# Side-chain edits in a minibinder against a DUF4280 domain-containing protein

The target is a DUF4280 domain-containing protein from Enterobacteriaceae.

Target sequence: MSCPVVCAGATLKCLGGIALSELIVLPEQRVFIGERPVASIMAHIPEVNIPSFSLCHSPRNPEFIAATAAAFGIPTPVRCTPVTPVPWLPEKPDVLIGMTPILTRTAKLECLWGTISIVESEQYTVVC

Starting binder sequence: GPPDAYELEWDGNVLTLPFASEVVDVEREVDEEDTTFTFTYKSGRETTVRVPAEAHFRIRRRRQ

Here is the predicted structure of the unmutated complex.
């Protein structure tokens, strides 16, 4: 099954985050579709590739749990600081960009507090 | 991969553009830094793929 190739500017969603974010891709592979660099699974570094989702209300986040408890049970979201130590889980690990599996729209990225997914690609014409 | 597609291959990488029968023109431009492939569709829409100039490319059309 073919899936659209992901480029810089793709819309990200974290289950625990209160806002969407946009993927940043450094043009290290020097491959572009239109004006946007193509991403690999290595585009997972907090504050480099994965901007904050603003605030976090994940029940897995111990800071959220503590803030909510201090507020007598009133949900109290805390600053989102993504913790993404492992690259995106590739759907097509044999399809490469450079020497690294290409990032497709269906890939998932695990933050310690929740799953990050791609909800909007910037292009749909080129697939893999 | 999908049938009726262009495949752009280099150094083990493959990018695929399906609906090759809808493509009316494929143009290649090479400068010092990059090679740019421009695919023009019957609708008038264009899609560009830009890759390093030093890469050795093959462009192939797959048929059904």
């Amino acid at each position: 099954m073919s899936c659209p190739v992901v480029c810089a500017g793709a819309t990200l969603k974290c289950l625990g985050g209160i806002a969407l974010s946009e993927l940043i891709v450094l043009p290290e592979q020097r491959v572009f579709i239109g004006e946007r660099p193509v991403a690999s699974i290595m585009a997972h570094i907090p504050e480099v590739n994965i901007p904050s989702f603003s605030l976090c209300h994940s029940p897995r986040n111990p800071e959220f749990i503590a803030a909510t408890a201090a507020a007598f049970g009133i949900p109290t979201p805390v600053r989102c600081t993504p913790v993404t130590p492992v690259p995106w889980l590739p759907e097509k690990p044999d399809v490469l960009i450079g020497m690294t599996p290409i990032l497709t729209r269906t890939a998932k990225l695990e933050c310690l507090w929740g799953t990050i997914s791609i909800v909007e690609s910037e292009q749909y014409t080129v697939v893999c | 991969g999908p049938p009726d597609a262009y495949e752009l291959e280099w150094d083990g990488n493959v990018l695929t553009l399906p609906f090759a029968s809808e493509v009316v023109d494929v143009e290649r431009e090479v400068d010092e830094e990059d090679t740019t492939f421009t695919f023009t569709y019957k609708s008038g829409r264009e899609t560009t793929v830009r890759v390093p100039a030093e890469a050795h490319f093959r462009i192939r059309r797959r048929r059904q």

All structures and binding outcomes described here are computed predictions rather than measurements.

## p.Glu33Arg

The first candidate, p.Glu33Arg, leaves predicted affinity about level with the starting design and is not kept. Both side chains at this loop position allow a backbone hydrogen bond to target Arg30. Arginine brings a like charge close to that residue, at no evident cost.

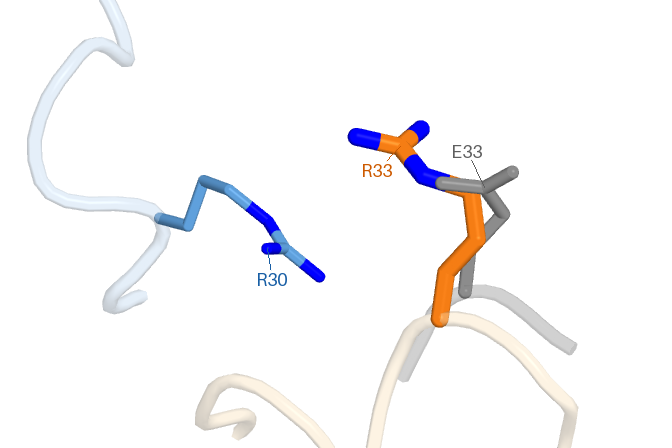
The p.Glu33Arg edit beside target Arg30, with the old side chain gray, the new one orange and the target residue blue. Each close-up shows one of several predicted models, with close polar atoms joined by dashes; the text goes by what most predictions agree on, which may be fewer bonds.

## p.Thr16Glu

With p.Thr16Glu, predicted binding is essentially unchanged, and the starting design stays. On the binder's second strand, glutamate keeps threonine's backbone hydrogen bond and packing with target Val127. A bond between backbones needs no particular side chain, which may explain the tolerance.

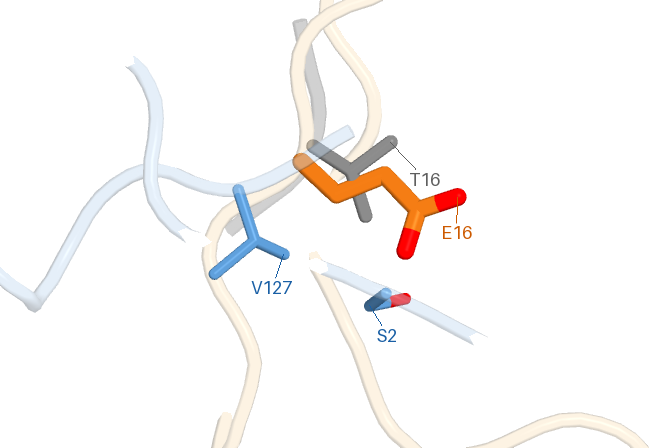
The p.Thr16Glu edit with target Ser2 and Val127.

## p.Asn13Leu

The p.Asn13Leu candidate outperforms the starting design in silico and becomes the best design so far. Asparagine, on the second strand, hydrogen bonds to the backbone of target Ile97 and Gly98, whereas leucine rests against Ile97. Elsewhere, binder Val51 meets target Val31, binder Trp10 leaves target Val31 and Ile97, and binder Tyr41 loosens from target Thr125. A nonpolar side chain probably suits this hydrophobic patch, although the wider rearrangement may contribute.

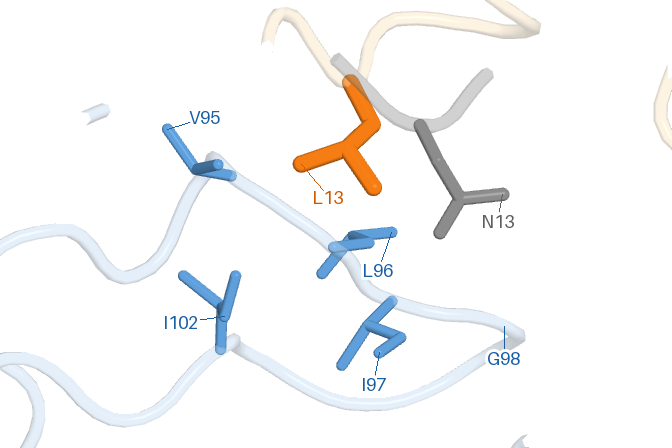
The p.Asn13Leu edit with target Val95, Leu96, Ile97, Gly98 and Ile102.

## p.Tyr41Ile

Predicted affinity falls with p.Tyr41Ile, so tyrosine stays. From the fourth strand, tyrosine only grazes target Thr125, and the shorter isoleucine makes no lasting target contact. So marginal a contact hardly explains the decline.

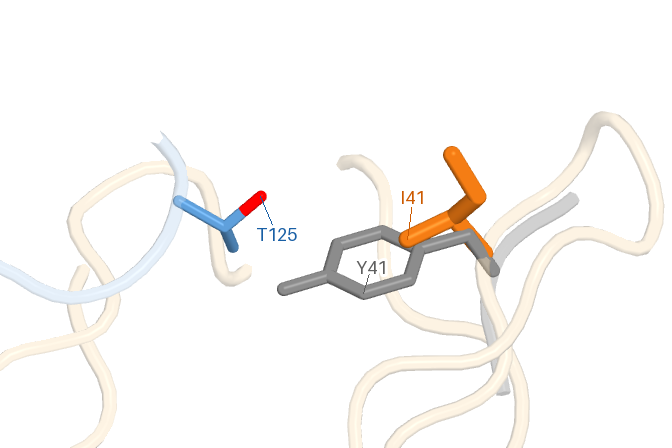
The p.Tyr41Ile edit with target Thr125.

## p.Leu15Ile

The p.Leu15Ile edit gives weaker predicted binding and is dropped. Both isomers lie against target Val126 from the second strand. The candidate even gains a backbone hydrogen bond between binder Gly12 and target Leu96, and binder Tyr41 returns to target Thr125. These contacts do not account for the loss; branching nearer the backbone may simply fit this site less well.

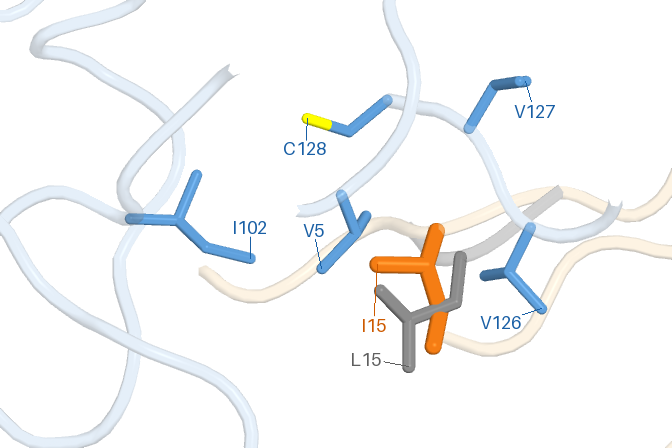
The p.Leu15Ile edit with target Val5, Ile102, Val126, Val127 and Cys128.

## p.Thr16Phe

With p.Thr16Phe, predicted affinity rises, and the edit joins p.Asn13Leu in the best design so far. Phenylalanine preserves the backbone bond and packing with target Val127 and also reaches target Cys128. Nearby, binder Gly12 and Leu13 form backbone hydrogen bonds with target Leu96. The new contacts appear together, so the source of the gain is uncertain.

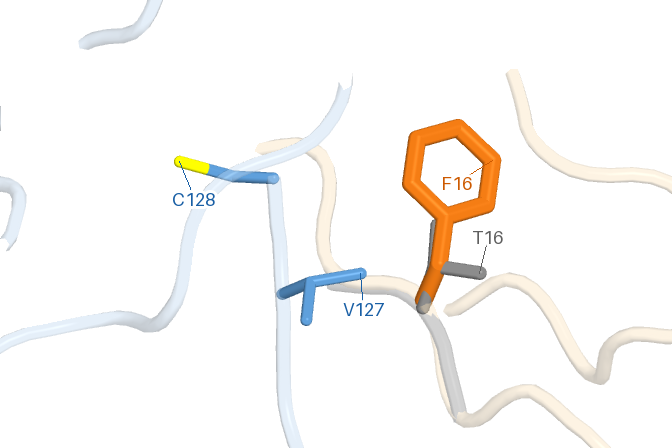
The p.Thr16Phe edit with target Val127 and Cys128.

## p.Leu13Phe

The p.Leu13Phe candidate underperforms by a wide margin in silico and is discarded. Leucine sits against target Leu96 and pairs with its backbone. Phenylalanine spreads across target Val31, Leu96, Ile97 and Ile102, but the backbone bonds from binder positions 12 and 13 to Leu96 disappear. The bulky ring plausibly holds the chains apart, a cost that broader hydrophobic contact does not repay.

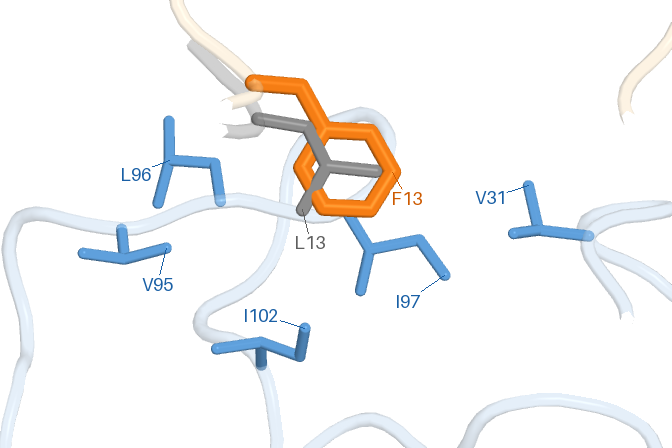
The p.Leu13Phe edit with target Val31, Val95, Leu96, Ile97 and Ile102.

## p.Ala53Asp

Predicted binding is weaker with p.Ala53Asp, which is not kept. The loop alanine brushes target Arg30, while aspartate finds no stable partner despite its complementary charge. Binder Val51 also loses target Val31, and binder Phe16 loses target Cys128, suggesting that the edit disturbs how the binder sits.

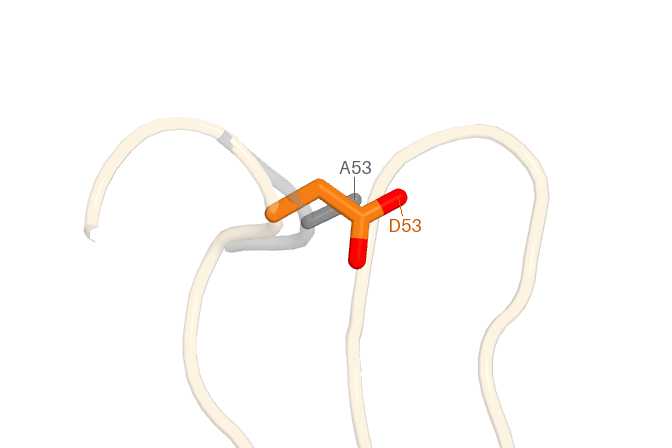
The p.Ala53Asp edit, with no target residue near enough to be drawn.

## p.Glu33Arg alongside p.Asn13Leu + p.Thr16Phe

Applied to the best design so far, p.Glu33Arg makes little difference to predicted affinity, and glutamate stays. The backbone hydrogen bond to target Arg30 survives the charge reversal, so charge at this binder position seems to matter little.

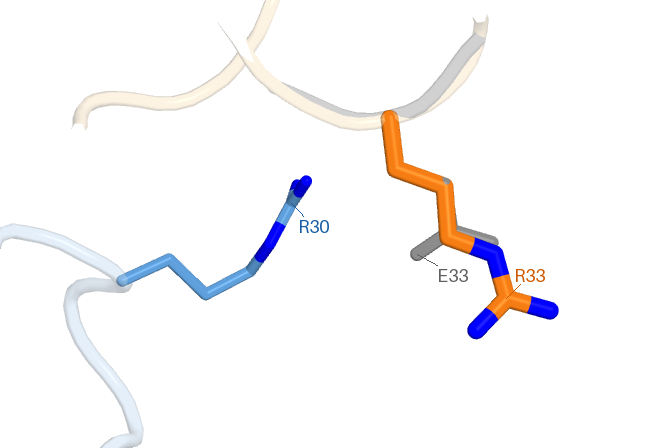
The p.Glu33Arg edit with target Arg30.

## p.Phe16Ala

The p.Phe16Ala candidate roughly matches the best design so far in silico and does not replace it. Alanine gives up the packing against target Val127 and Cys128 but retains the backbone bond to Val127. The ring's contacts therefore appear dispensable, and do not by themselves explain its earlier advantage over threonine.

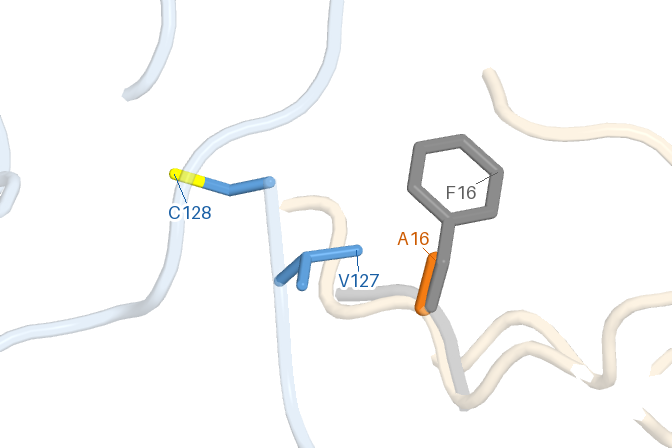
The p.Phe16Ala edit with target Val127 and Cys128.

## p.Val51Asn

With p.Val51Asn, predicted affinity falls, so valine is retained. On the fifth strand, valine nestles against target Val31, whereas asparagine only skims target Arg30 and Val31. An amide is costly to remove from water and is probably a poor partner for this nonpolar surface.

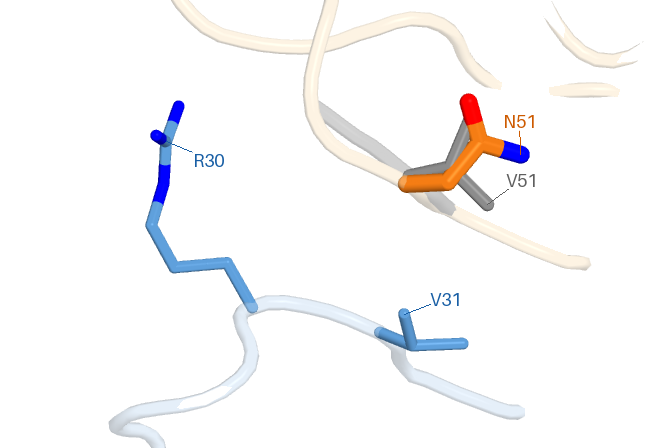
The p.Val51Asn edit with target Arg30 and Val31.

## p.Phe16Met

Predicted binding holds steady with p.Phe16Met, and phenylalanine stays. Flexible, nonpolar methionine reproduces the backbone bond to target Val127 and the contacts with Val127 and Cys128. A new contact between binder Pro2 and target Ser2 brings no evident benefit.

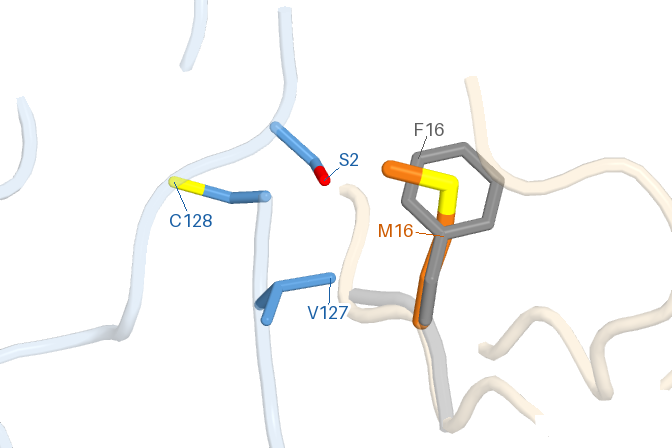
The p.Phe16Met edit with target Ser2, Val127 and Cys128.

## p.Ala53Gly

The p.Ala53Gly candidate underperforms in silico and is set aside. Glycine loses alanine's faint contact with target Arg30. Farther away, binder Gly12 and Leu13 release target Leu96, with Leu13 shifting to target Ile97 and Ile102, and binder Trp10 meets target Val31. Since aspartate also fares poorly here, alanine may support a loop shape that seats the binder well.

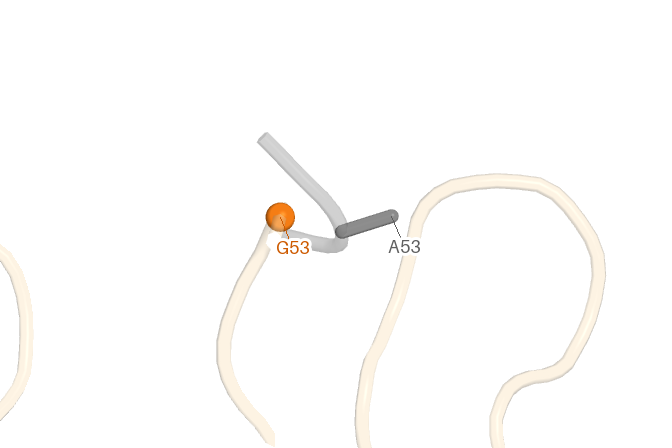
The p.Ala53Gly edit, with no target residue close enough to show.

## p.Phe16Ser

The p.Phe16Ser edit leaves predicted affinity about the same and is not adopted. Serine loses target Cys128 but keeps the backbone bond and packing with target Val127. That bond is common to all the residues tried here, though it cannot explain why serine keeps pace with phenylalanine when threonine does not.

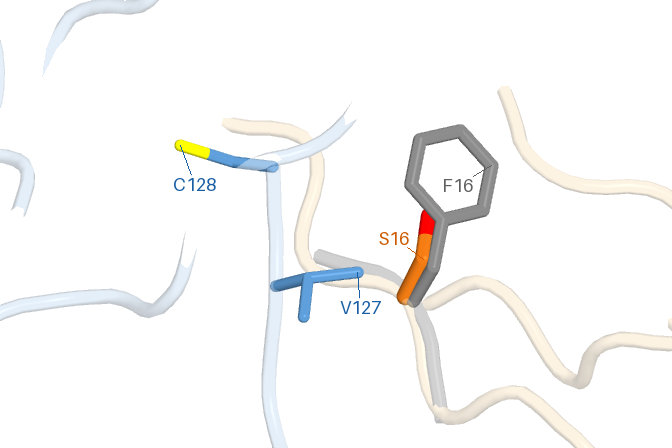
The p.Phe16Ser edit with target Val127 and Cys128.

## p.Gly12Asp

For p.Gly12Asp, predicted binding is weaker, and glycine remains. Aspartate keeps this loop position's backbone bond to target Leu96 and adds packing against it, but binder Leu13 loses its own bond to Leu96. Glycine's conformational freedom may be what lets the neighboring residues pair with the target together.

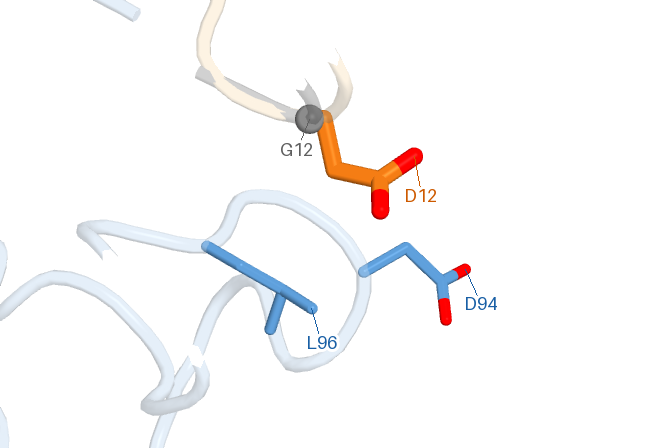
The p.Gly12Asp edit with target Asp94 and Leu96.

## p.Leu15Thr

Predicted affinity falls sharply with p.Leu15Thr, which is rejected. Leucine's firm contact with target Val126 gives way to glancing ones with target Val5, Val126, Val127 and Cys128. The backbone bonds to target Leu96 vanish, as does the packing of binder Phe16 against target Val127. New contacts from binder Leu8, Trp10 and Leu13 to target Val126, Val31 and Val95, respectively, do not compensate. Threonine branches like isoleucine but is smaller and polar, so this site appears to need both leucine's shape and its hydrophobicity.

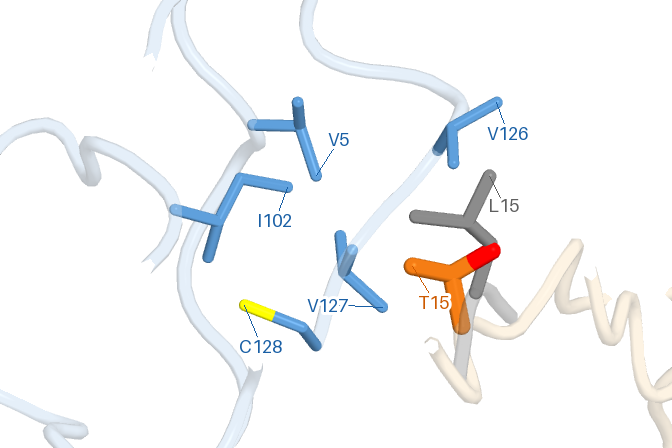
The p.Leu15Thr edit with target Val5, Ile102, Val126, Val127 and Cys128.

## p.Pro52Tyr

The p.Pro52Tyr candidate performs about as well in silico as the best design so far and is not carried forward. Proline, on the fifth strand, leans on target Arg30. Tyrosine keeps that contact, reaches target Val31 and adds a backbone hydrogen bond with Arg30. Binder Leu8, Trp10 and Leu13 gain contacts with target Val126, Val31 and Ile97, respectively, but the backbone bonds to target Leu96 and the packing of binder Phe16 against target Val127 are lost. Gains and losses may cancel.

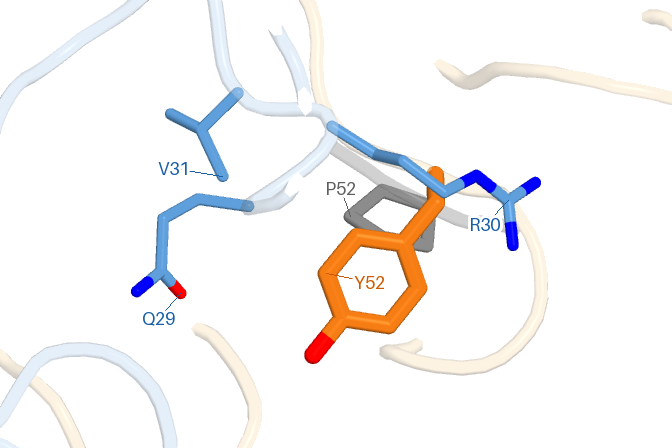
The p.Pro52Tyr edit with target Gln29, Arg30 and Val31.

## p.Asn13Leu + p.Thr16Phe

The best design overall carries p.Asn13Leu + p.Thr16Phe. Its predicted binding is far stronger than that of the starting design, and its interface is modelled with confidence.

Final binder sequence: GPPDAYELEWDGLVLFLPFASEVVDVEREVDEEDTTFTFTYKSGRETTVRVPAEAHFRIRRRRQ

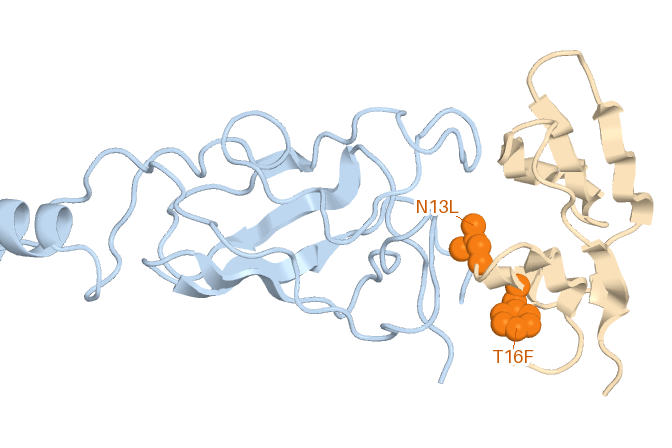
The whole final complex, with the target pale blue, the binder pale orange and the side chains changed by p.Asn13Leu + p.Thr16Phe as orange spheres.

The predictions favor a binder that pairs with the target's backbone and sets well-fitted nonpolar side chains alongside. Around the second strand, binder Gly12 and Leu13 pair with target Leu96, and binder Phe16 with target Val127. Binder Leu15 and Leu17 cover target Val126, and binder Pro18 meets target Val127.

On the fifth strand, binder Thr48 and Arg50 pair with target Gly34 and Phe32, while binder Thr47, Val51 and Pro52 contact target Thr125, Val31 and Arg30, respectively. Binder Asp34 and Glu54 form salt bridges with target Arg30, although no edit tests their importance.

Among the binder side chains tried, the predictions favor glycine at 12, leucine at 13 and 15, tyrosine at 41, valine at 51 and alanine at 53. Position 16 accepts phenylalanine, methionine, alanine or serine about equally, while 33 tolerates arginine and 52 tyrosine. They disfavor aromatic bulk at 13, branching near the backbone at 15, isoleucine at 41, a polar amide at 13 or 51, aspartate at 12 or 53, and glycine at 53. Extra contacts alone are a poor guide to predicted affinity, especially when they come at the expense of backbone pairing.